Biochemist: What surface does this antibody Fv cover on its target, a PqqD family protein from Bacillota?
Target: MSNIKVDRKGIVMIFIKDKDTEYRIDKEEFGCSIRGKGVYIEGNATVYTILEMYSNTKSVEKVVLGLKEQEEFFESDIMEMLDSVSRQFQDAGVFEEFCLAIKEFHDRNH
Starting Fv: VH: QVQLQESGPGLVKPSETLSLTCSVSGGSIRAFDWTWIRQPPGKGLEWVGYISQTGRTNYNPSLKSRITISVAPSKNHFSLELTSMTAADTAVYYCARGPLLFPDTFGYWGQGTLVTVSS VL: DIVMTQSPVSLPVTPGEPASISCNSSQSLVRRAGNNLLDWYLQKPGQSPKLMIYLASIRYFGVPDRFSGSGSGTDFTLKISRVEAEDVGVYYCMQNLQSPYTFGPGTRVDIK

This is the structural model for those sequences.
Amino acid sequence: MSNIKVDRKGIVMIFIKDKDTEYRIDKEEFGCSIRGKGVYIEGNATVYTILEMYSNTKSVEKVVLGLKEQEEFFESDIMEMLDSVSRQFQDAGVFEEFCLAIKEFHDRNH
Amino acid sequence: QVQLQESGPGLVKPSETLSLTCSVSGGSIRAFDWTWIRQPPGKGLEWVGYISQTGRTNYNPSLKSRITISVAPSKNHFSLELTSMTAADTAVYYCARGPLLFPDTFGYWGQGTLVTVSS
Amino acid sequence: DIVMTQSPVSLPVTPGEPASISCNSSQSLVRRAGNNLLDWYLQKPGQSPKLMIYLASIRYFGVPDRFSGSGSGTDFTLKISRVEAEDVGVYYCMQNLQSPYTFGPGTRVDIK
């Protein structure tokens, strides 16, 4: 089951509620654009895939599993991706719950 | 730390094909977009193109018909092929990578490798 | 293609003094929510370029706070509040709004 939405111009988007903020993520040719909390961020296609999986599951563990099985990423790639994106989201002050969940996943699997 | 290293021939004859490899160490290749940039001696920088993690390519139109950028994930490297070399293609060639957010902001660069086209 | 220009071509400086470099684009570099898709790179003698500033004004990790970027639309400025000897090299602006991404011709900063 997917949280993907398409507007009448064919723009594919997803929404993620994280703490008190609802973020809009639009699929773009270059990857994705992310809006919320007064911030505009661009990501590559990998970021879109991570956020799409997170929007459907709200579970970092399930995102990791999905990246291994559905996208065939190696675990070392996944850990690097999650570390990189969480640091950048933290620096921008966005996705607080997601970033915390990544830290907790890391602590369990160090 | 992630390190990028270009390798390939330093000298190429006119009309031949250049083949360069960028080896990636200390990090993953599969999650990121990978870019080639070149610099003729004593001149400015020119963006050559990139390959995305999904395999999509975007090439400078001035070179488009001559460029192939590809990834070899099992060897953790990516490559540039540039056909029909001329003197105008003499340059230092750099491989580069950006982060996952704002991925065309090139924070990581190789050392560069000089390629000279000479008859 | 978006044409990038820079001035001055060469900028001799005295250590401790400020420096200012201009970059101009042939069309606006603003995308959607007002972000200006412009980077600044420093290439020190004999080295690869290094990212200094992105999104016109955000310092890259590890870049000293004496460096600042400003501007919007088509006109951009890199400032060094107090030049140090290690700041010598060629500064390039680059737009990444649309392919092909294009660099300015560079500004050479040298100590007098």
């Amino acid at each position: 089951m997917s949280n993907i939405k398409v507007d009448r111009k064919g723009i594919v988007m997803i929404f993620i509620k994280d703490k008190d903020t609802e973020y809009r993520i639009d699929k773009e040719e270059f990857g994705c654009s992310i809006r919320g909390k007064g911030v505009y961020i661009e990501g590559n296609a990998t970021v879109y895939t991570i956020l799409e999986m997170y929007s459907n599951t709200k579970s970092v563990e399930k995102v990791v599993l999905g990246l291994k099985e559905q996208e065939e990423f190696f675990e070392s790639d996944i850990m690097e991706m999650l570390d990189s994106v969480s640091r950048q989201f933290q620096d921008a002050g966005v996705f607080e719950e997601f970033c915390l969940a990544i830290k907790e996943f890391h602590d369990r699997n160090h | 730390q992630v390190q990028l290293q270009e390798s390939g021939p330093g000298l190429v004859k006119p009309s031949e094909t250049l083949s360069l490899t960028c080896s990636v160490s200390g990090g993953s290749i599969r999650a990121f977009d990978w870019t080639w940039i070149r610099q003729p001696p004593g001149k400015g920088l020119e963006w050559v193109g990139y390959i995305s993690q999904t395999g999509r390519t975007n090439y400078n139109p001035s070179l488009k018909s001559r460029i192939t950028i590809s990834v070899a994930p099992s060897k953790n490297h990516f490559s540039l092929e540039l056909t029909s070399m001329t003197a105008a293609d003499t340059a230092v060639y750099y491989c580069a990578r950006g982060p996952l957010l704002f991925p065309d902001t090139f924070g990581y660069w190789g050392q560069g490798t000089l390629v000279t086209v000479s008859s | 293609d978006i044409v990038m220009t820079q001035s001055p071509v060469s900028l001799p400086v005295t250590p401790g003094e400020p420096a200012s470099i201009s970059c101009n684009s042939s069309q606006s570099l603003v995308r959607r929510a007002g972000n200006n898709l412009l980077d600044w790179y420093l290439q020190k003698p004999g080295q690869s370029p290094k990212l200094m500033i992105y999104l016109a004004s955000i310092r890259y990790f590890g870049v000293p706070d004496r460096f600042s970027g400003s501007g919007s639309g088509t006109d951009f400025t890199l400032k060094i509040s107090r030049v140090e000897a290690e700041d010598v090299g060629v500064y390039y602006c680059m737009q990444n709004l649309q392919s092909p991404y294009t660099f300015g011709p560079g500004t050479r900063v040298d100590i007098k």

Structural biologist: An exposed strand edge and a hydrophobic patch between helices, bordered by acidic residues. All structures and binding effects here are computed, not measured. Binder residues carry HC or LC (heavy or light chain, each numbered sequentially); the rest are the target's. The best design so far is our template.

Biochemist: Does HC L100F tend to improve or spoil predicted binding?

Structural biologist: It spoils it badly. In CDR-H3, HC Leu100 rests against Met81 and shares a backbone hydrogen bond with Asn44. Phenylalanine yields no reliable pose, perhaps because its ring is too bulky.

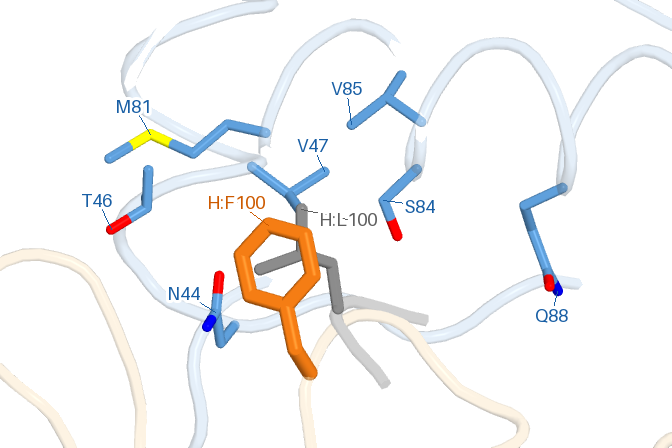
HC L100F near Asn44 and Met81, with the old side chain gray, the new orange and target residues blue. In every panel, a dashed line is a polar contact in that particular model; a bond that most other predictions lack is treated as absent in the text.

Biochemist: Do HC Q53D and L101D together make a better binder?

Structural biologist: No, a far worse one, computationally, with no dependable pose. HC Gln53 hydrogen-bonds to Thr46, while HC Leu101 nestles among Ile41, Val47, Val85, Gln88 and Phe89. Burying charge there is probably costly, though both replacements could contribute.

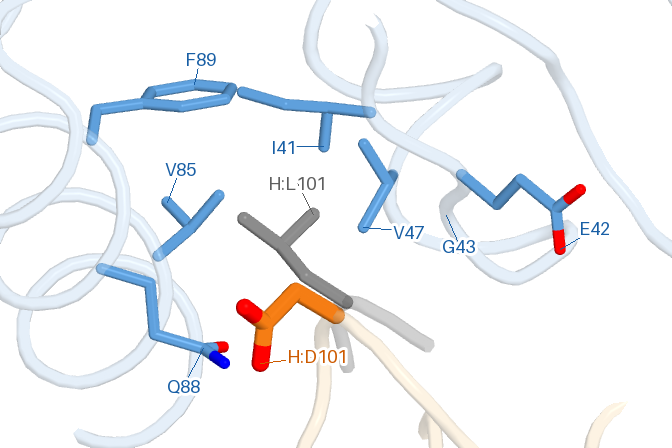
HC L101D, overlaid on the earlier pose, near Ile41, Val47 and Phe89.

Biochemist: Summarise the consequence of HC Q53D with T54S.

Structural biologist: Enhanced predicted binding, so this becomes the template. In CDR-H2, HC Asp53 hydrogen-bonds to Asn44, Thr46 and the backbone of Ala45 and Thr46, where glutamine bonded only to Thr46. Carboxylates suit such helix starts, with their free backbone amides. HC position 54 only grazes Ala45 either way. This pairing cannot apportion credit.

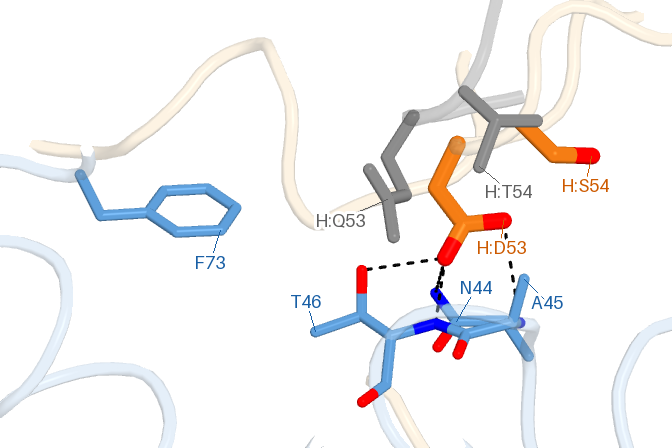
HC Q53D and T54S beside Asn44, Ala45 and Thr46.

Biochemist: What affinity change is expected for HC A31G with LC R32S?

Structural biologist: None to speak of; the template stays. In CDR-H1, glycine keeps the backbone bond to Asn44 but loses Thr46, Phe73 and Met81. In CDR-L1, serine gives up Tyr40 and a Glu28 salt bridge, but removes a positive charge near Arg35. The effects may offset each other.

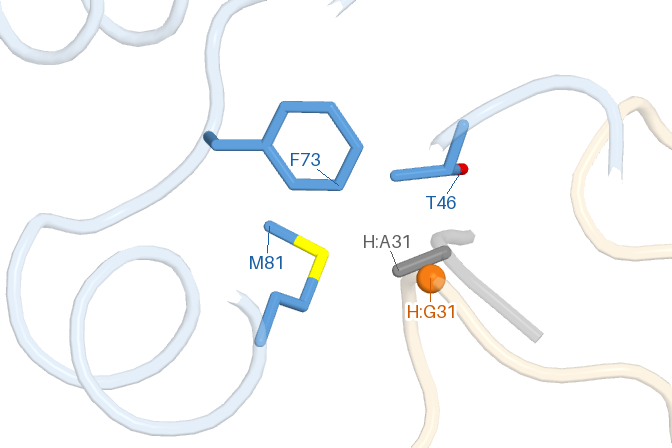
HC A31G near Thr46, Phe73 and Met81.

Biochemist: What's the verdict on HC L101S?

Structural biologist: Unfavourable, with weaker predicted binding. Serine merely brushes the pocket leucine filled, and the backbone bond to Gln88 goes. It seems too small and polar.

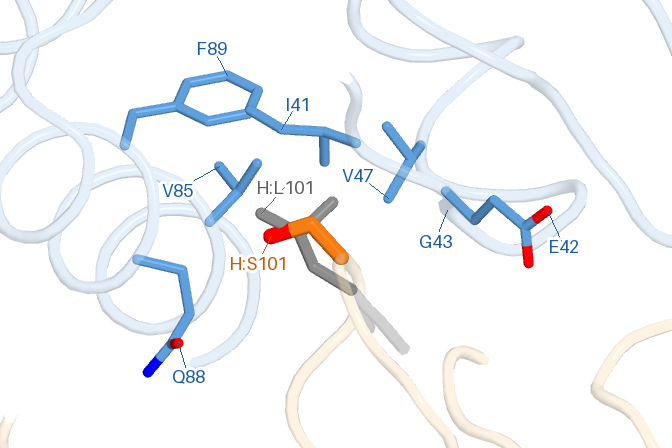
HC L101S among Ile41, Val47, Val85 and Phe89.

Biochemist: Is HC L101G worth pursuing?

Structural biologist: No, it should bind far worse. The pocket is vacated, and HC Leu100 loses its Asn44 backbone bond. Glycine's flexibility may also loosen the loop.

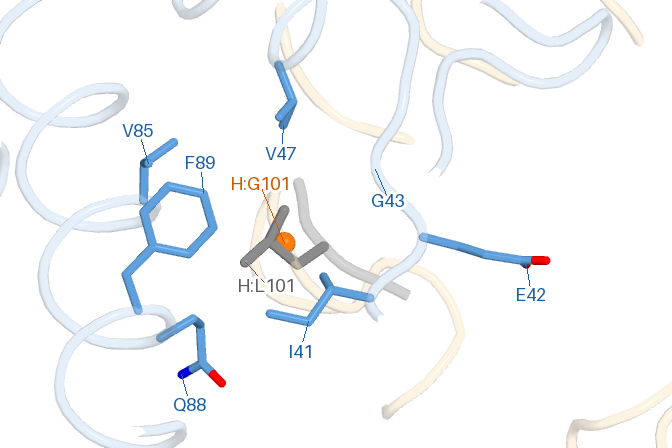
HC L101G near Glu42, Gly43 and Val47.

Biochemist: Does LC L37Y tend to help or hurt?

Structural biologist: It helps in the model, and joins the template. This CDR-L1 leucine had no lasting target contact. Tyrosine lies against Glu42 and hydrogen-bonds to it, apparently outweighing LC Arg31's lost packing there.

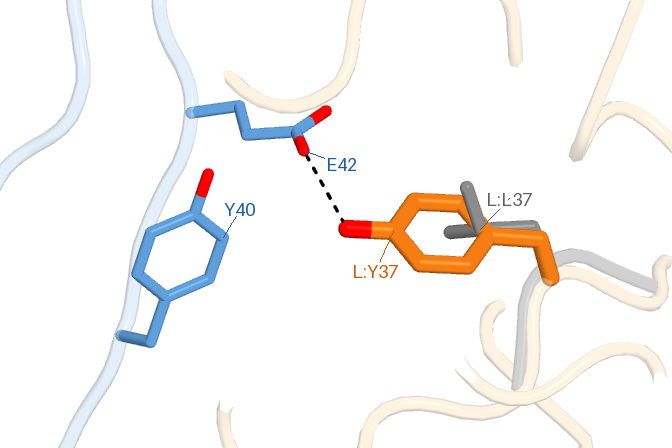
LC L37Y beside Tyr40 and Glu42.

Biochemist: Does HC L100Y make a better binder?

Structural biologist: No, a much worse one by prediction, without a trustworthy pose. Leucine now sits against Thr46, Val47 and Met81, a space that may be too snug for a ring and its hydroxyl.

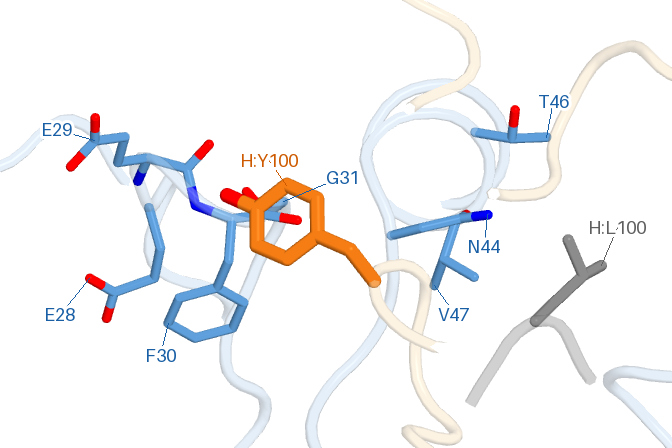
HC L100Y, overlaid on the earlier pose, near Phe30, Asn44 and Val47.

Biochemist: Summarise the effect of reverting with HC D53Q.

Structural biologist: Reduced predicted binding. Glutamine only skims Asn44, Ala45 and Thr46, losing the hydrogen-bond network. Because HC Ser54 remains, this isolates aspartate's value.

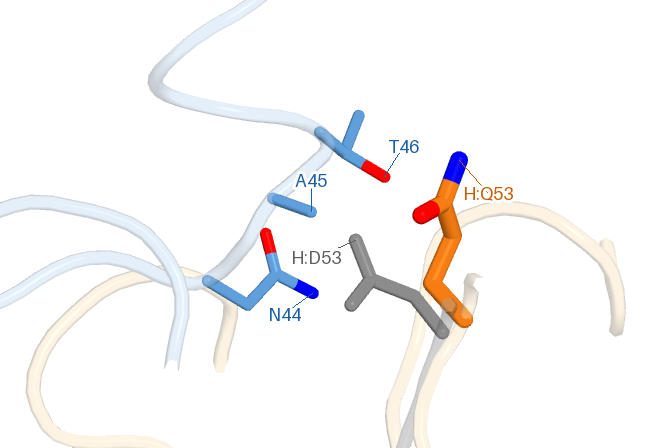
HC D53Q beside Asn44, Ala45 and Thr46.

Biochemist: What affinity change is expected for HC F102I?

Structural biologist: A decrease. Isoleucine keeps the backbone bond with Glu42 but loses the ring's packing on Ile41 and Glu42, and LC Tyr37 lets go of Glu42 too. A flat ring probably covers this strand better.

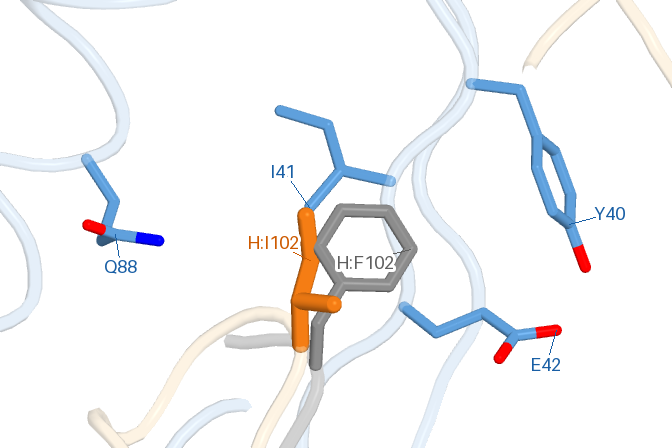
HC F102I near Ile41 and Glu42.

Biochemist: What's the verdict on HC G27E with LC N35S?

Structural biologist: Unfavourable in the prediction. The CDR-H1 glutamate puts negative charge near Glu80, which loses its salt bridge with HC Arg97. Serine drops LC Asn35's hydrogen bond to the Tyr40 backbone. Either could be responsible.

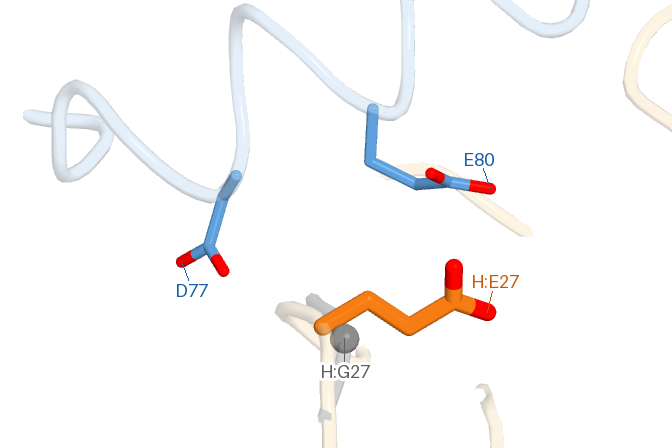
HC G27E near Asp77 and Glu80.

Biochemist: Is HC L100F worth pursuing on the current template?

Structural biologist: No, it is predicted to bind worse. This time it docks, keeping leucine's contacts and adding Ser84, Val85 and Gln88. But HC Ala31 leaves Phe73, HC Pro99 leaves Gln88, and HC Arg97 loses Glu80. The ring seems to fit at its neighbours' expense.

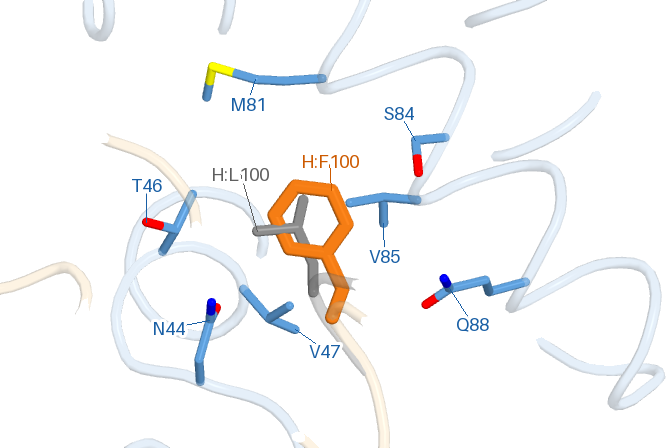
HC L100F among Val47, Met81, Ser84 and Val85.

Biochemist: Does HC L101H tend to improve or spoil binding?

Structural biologist: It spoils predicted binding severely, and no convincing pose emerges. A rigid, polar ring presumably cannot replace leucine against Ile41, Val47, Val85 and Phe89.

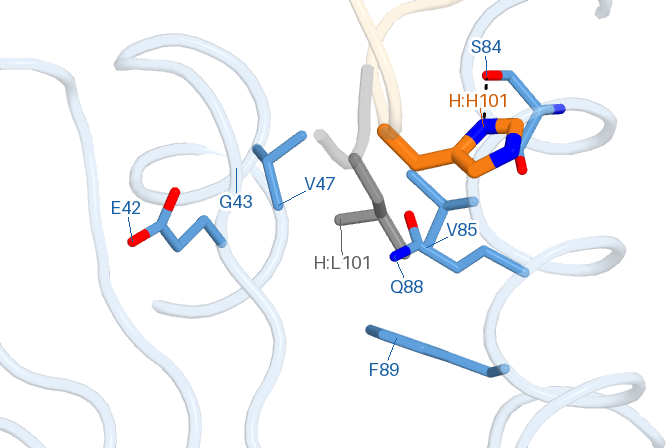
HC L101H near Val47, Val85 and Phe89.

Biochemist: Do HC R56F and L100R make a better binder?

Structural biologist: No, a far worse one in the model, with a shifted pose. The CDR-H2 phenylalanine still touches Glu29 and Phe30 but loses the bond to Glu29's backbone. HC Arg100 abandons leucine's site for Phe30 and a Glu42 salt bridge, and HC Phe102 loses its backbone bond. I suspect the long, charged arginine, but neither replacement is isolated.

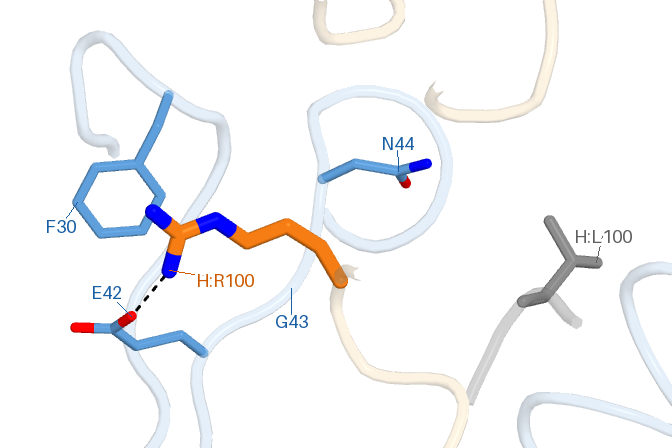
HC L100R near Phe30 and Glu42, with the old binder overlaid on the new pose.

Biochemist: Summarise the consequence of HC P99D.

Structural biologist: Enhanced predicted binding, making it the template. Aspartate lies against Gln88 as proline did, so its own contacts don't explain the gain. HC Leu100 adds Val85 and HC Pro103 touches Asn44, hinting that CDR-H3 settles better.

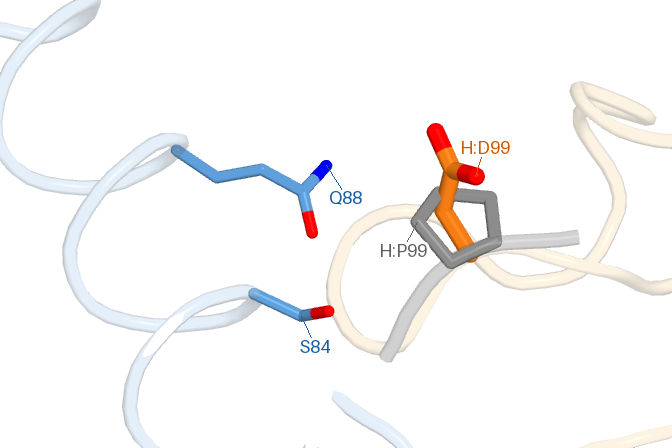
HC P99D beside Ser84 and Gln88.

Biochemist: What affinity change is expected for HC P103H?

Structural biologist: A decrease. Proline packs against Asn44, whereas histidine finds no stable partner. HC Asp99 gains bonds to Ser84 and Arg87, evidently not enough. Proline may also brace the loop.

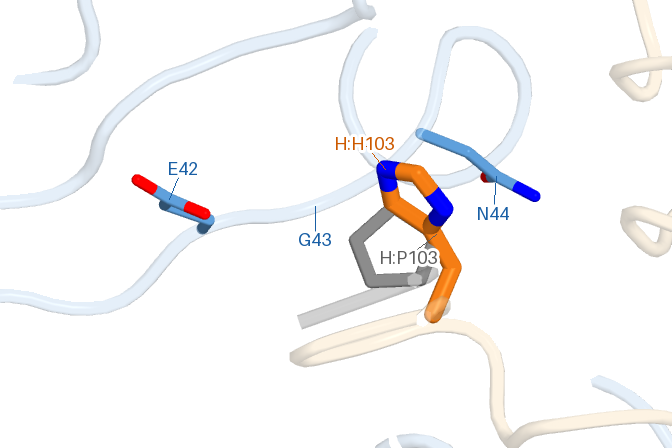
HC P103H near Glu42, Gly43 and Asn44.

Biochemist: Which design comes out best?

Structural biologist: The one carrying HC Q53D, T54S and P99D with LC L37Y. It is predicted to bind far better than the start, with a confidently modelled interface.
Its sequence: VH: QVQLQESGPGLVKPSETLSLTCSVSGGSIRAFDWTWIRQPPGKGLEWVGYISDSGRTNYNPSLKSRITISVAPSKNHFSLELTSMTAADTAVYYCARGDLLFPDTFGYWGQGTLVTVSS VL: DIVMTQSPVSLPVTPGEPASISCNSSQSLVRRAGNNYLDWYLQKPGQSPKLMIYLASIRYFGVPDRFSGSGSGTDFTLKISRVEAEDVGVYYCMQNLQSPYTFGPGTRVDIK

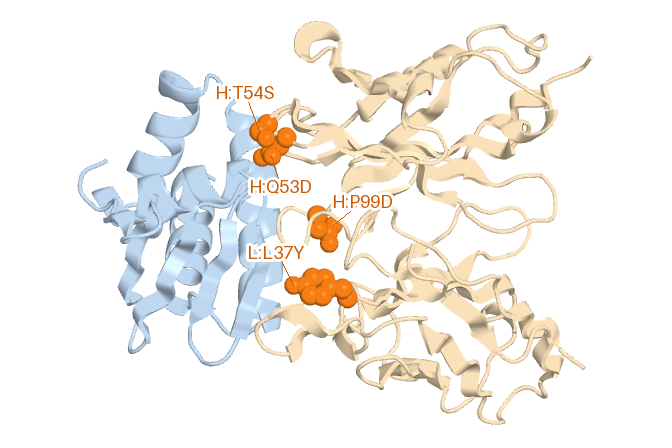
The final complex, target pale blue and binder pale orange, with changed side chains as orange spheres.

Biochemist: So what does this target want from a binder?

Structural biologist: The predictions favour leucines at HC 100 and 101 for the hydrophobic patch around Val47, Met81, Val85 and Phe89. They favour an aromatic ring at HC 102 over Ile41 and Glu42, with CDR-H3's backbone bonded to Glu42 and Asn44. Around that core, they prefer aspartate at HC 53 for the helix start, tyrosine at LC 37 for Glu42, proline at HC 103 and, for less clear reasons, aspartate at HC 99.

They argue against rings at HC 100 and small or polar residues at HC 101. Less certainly, since those replacements came in pairs, they disfavour charge at either position, an acid near Glu80, and shortening LC Asn35.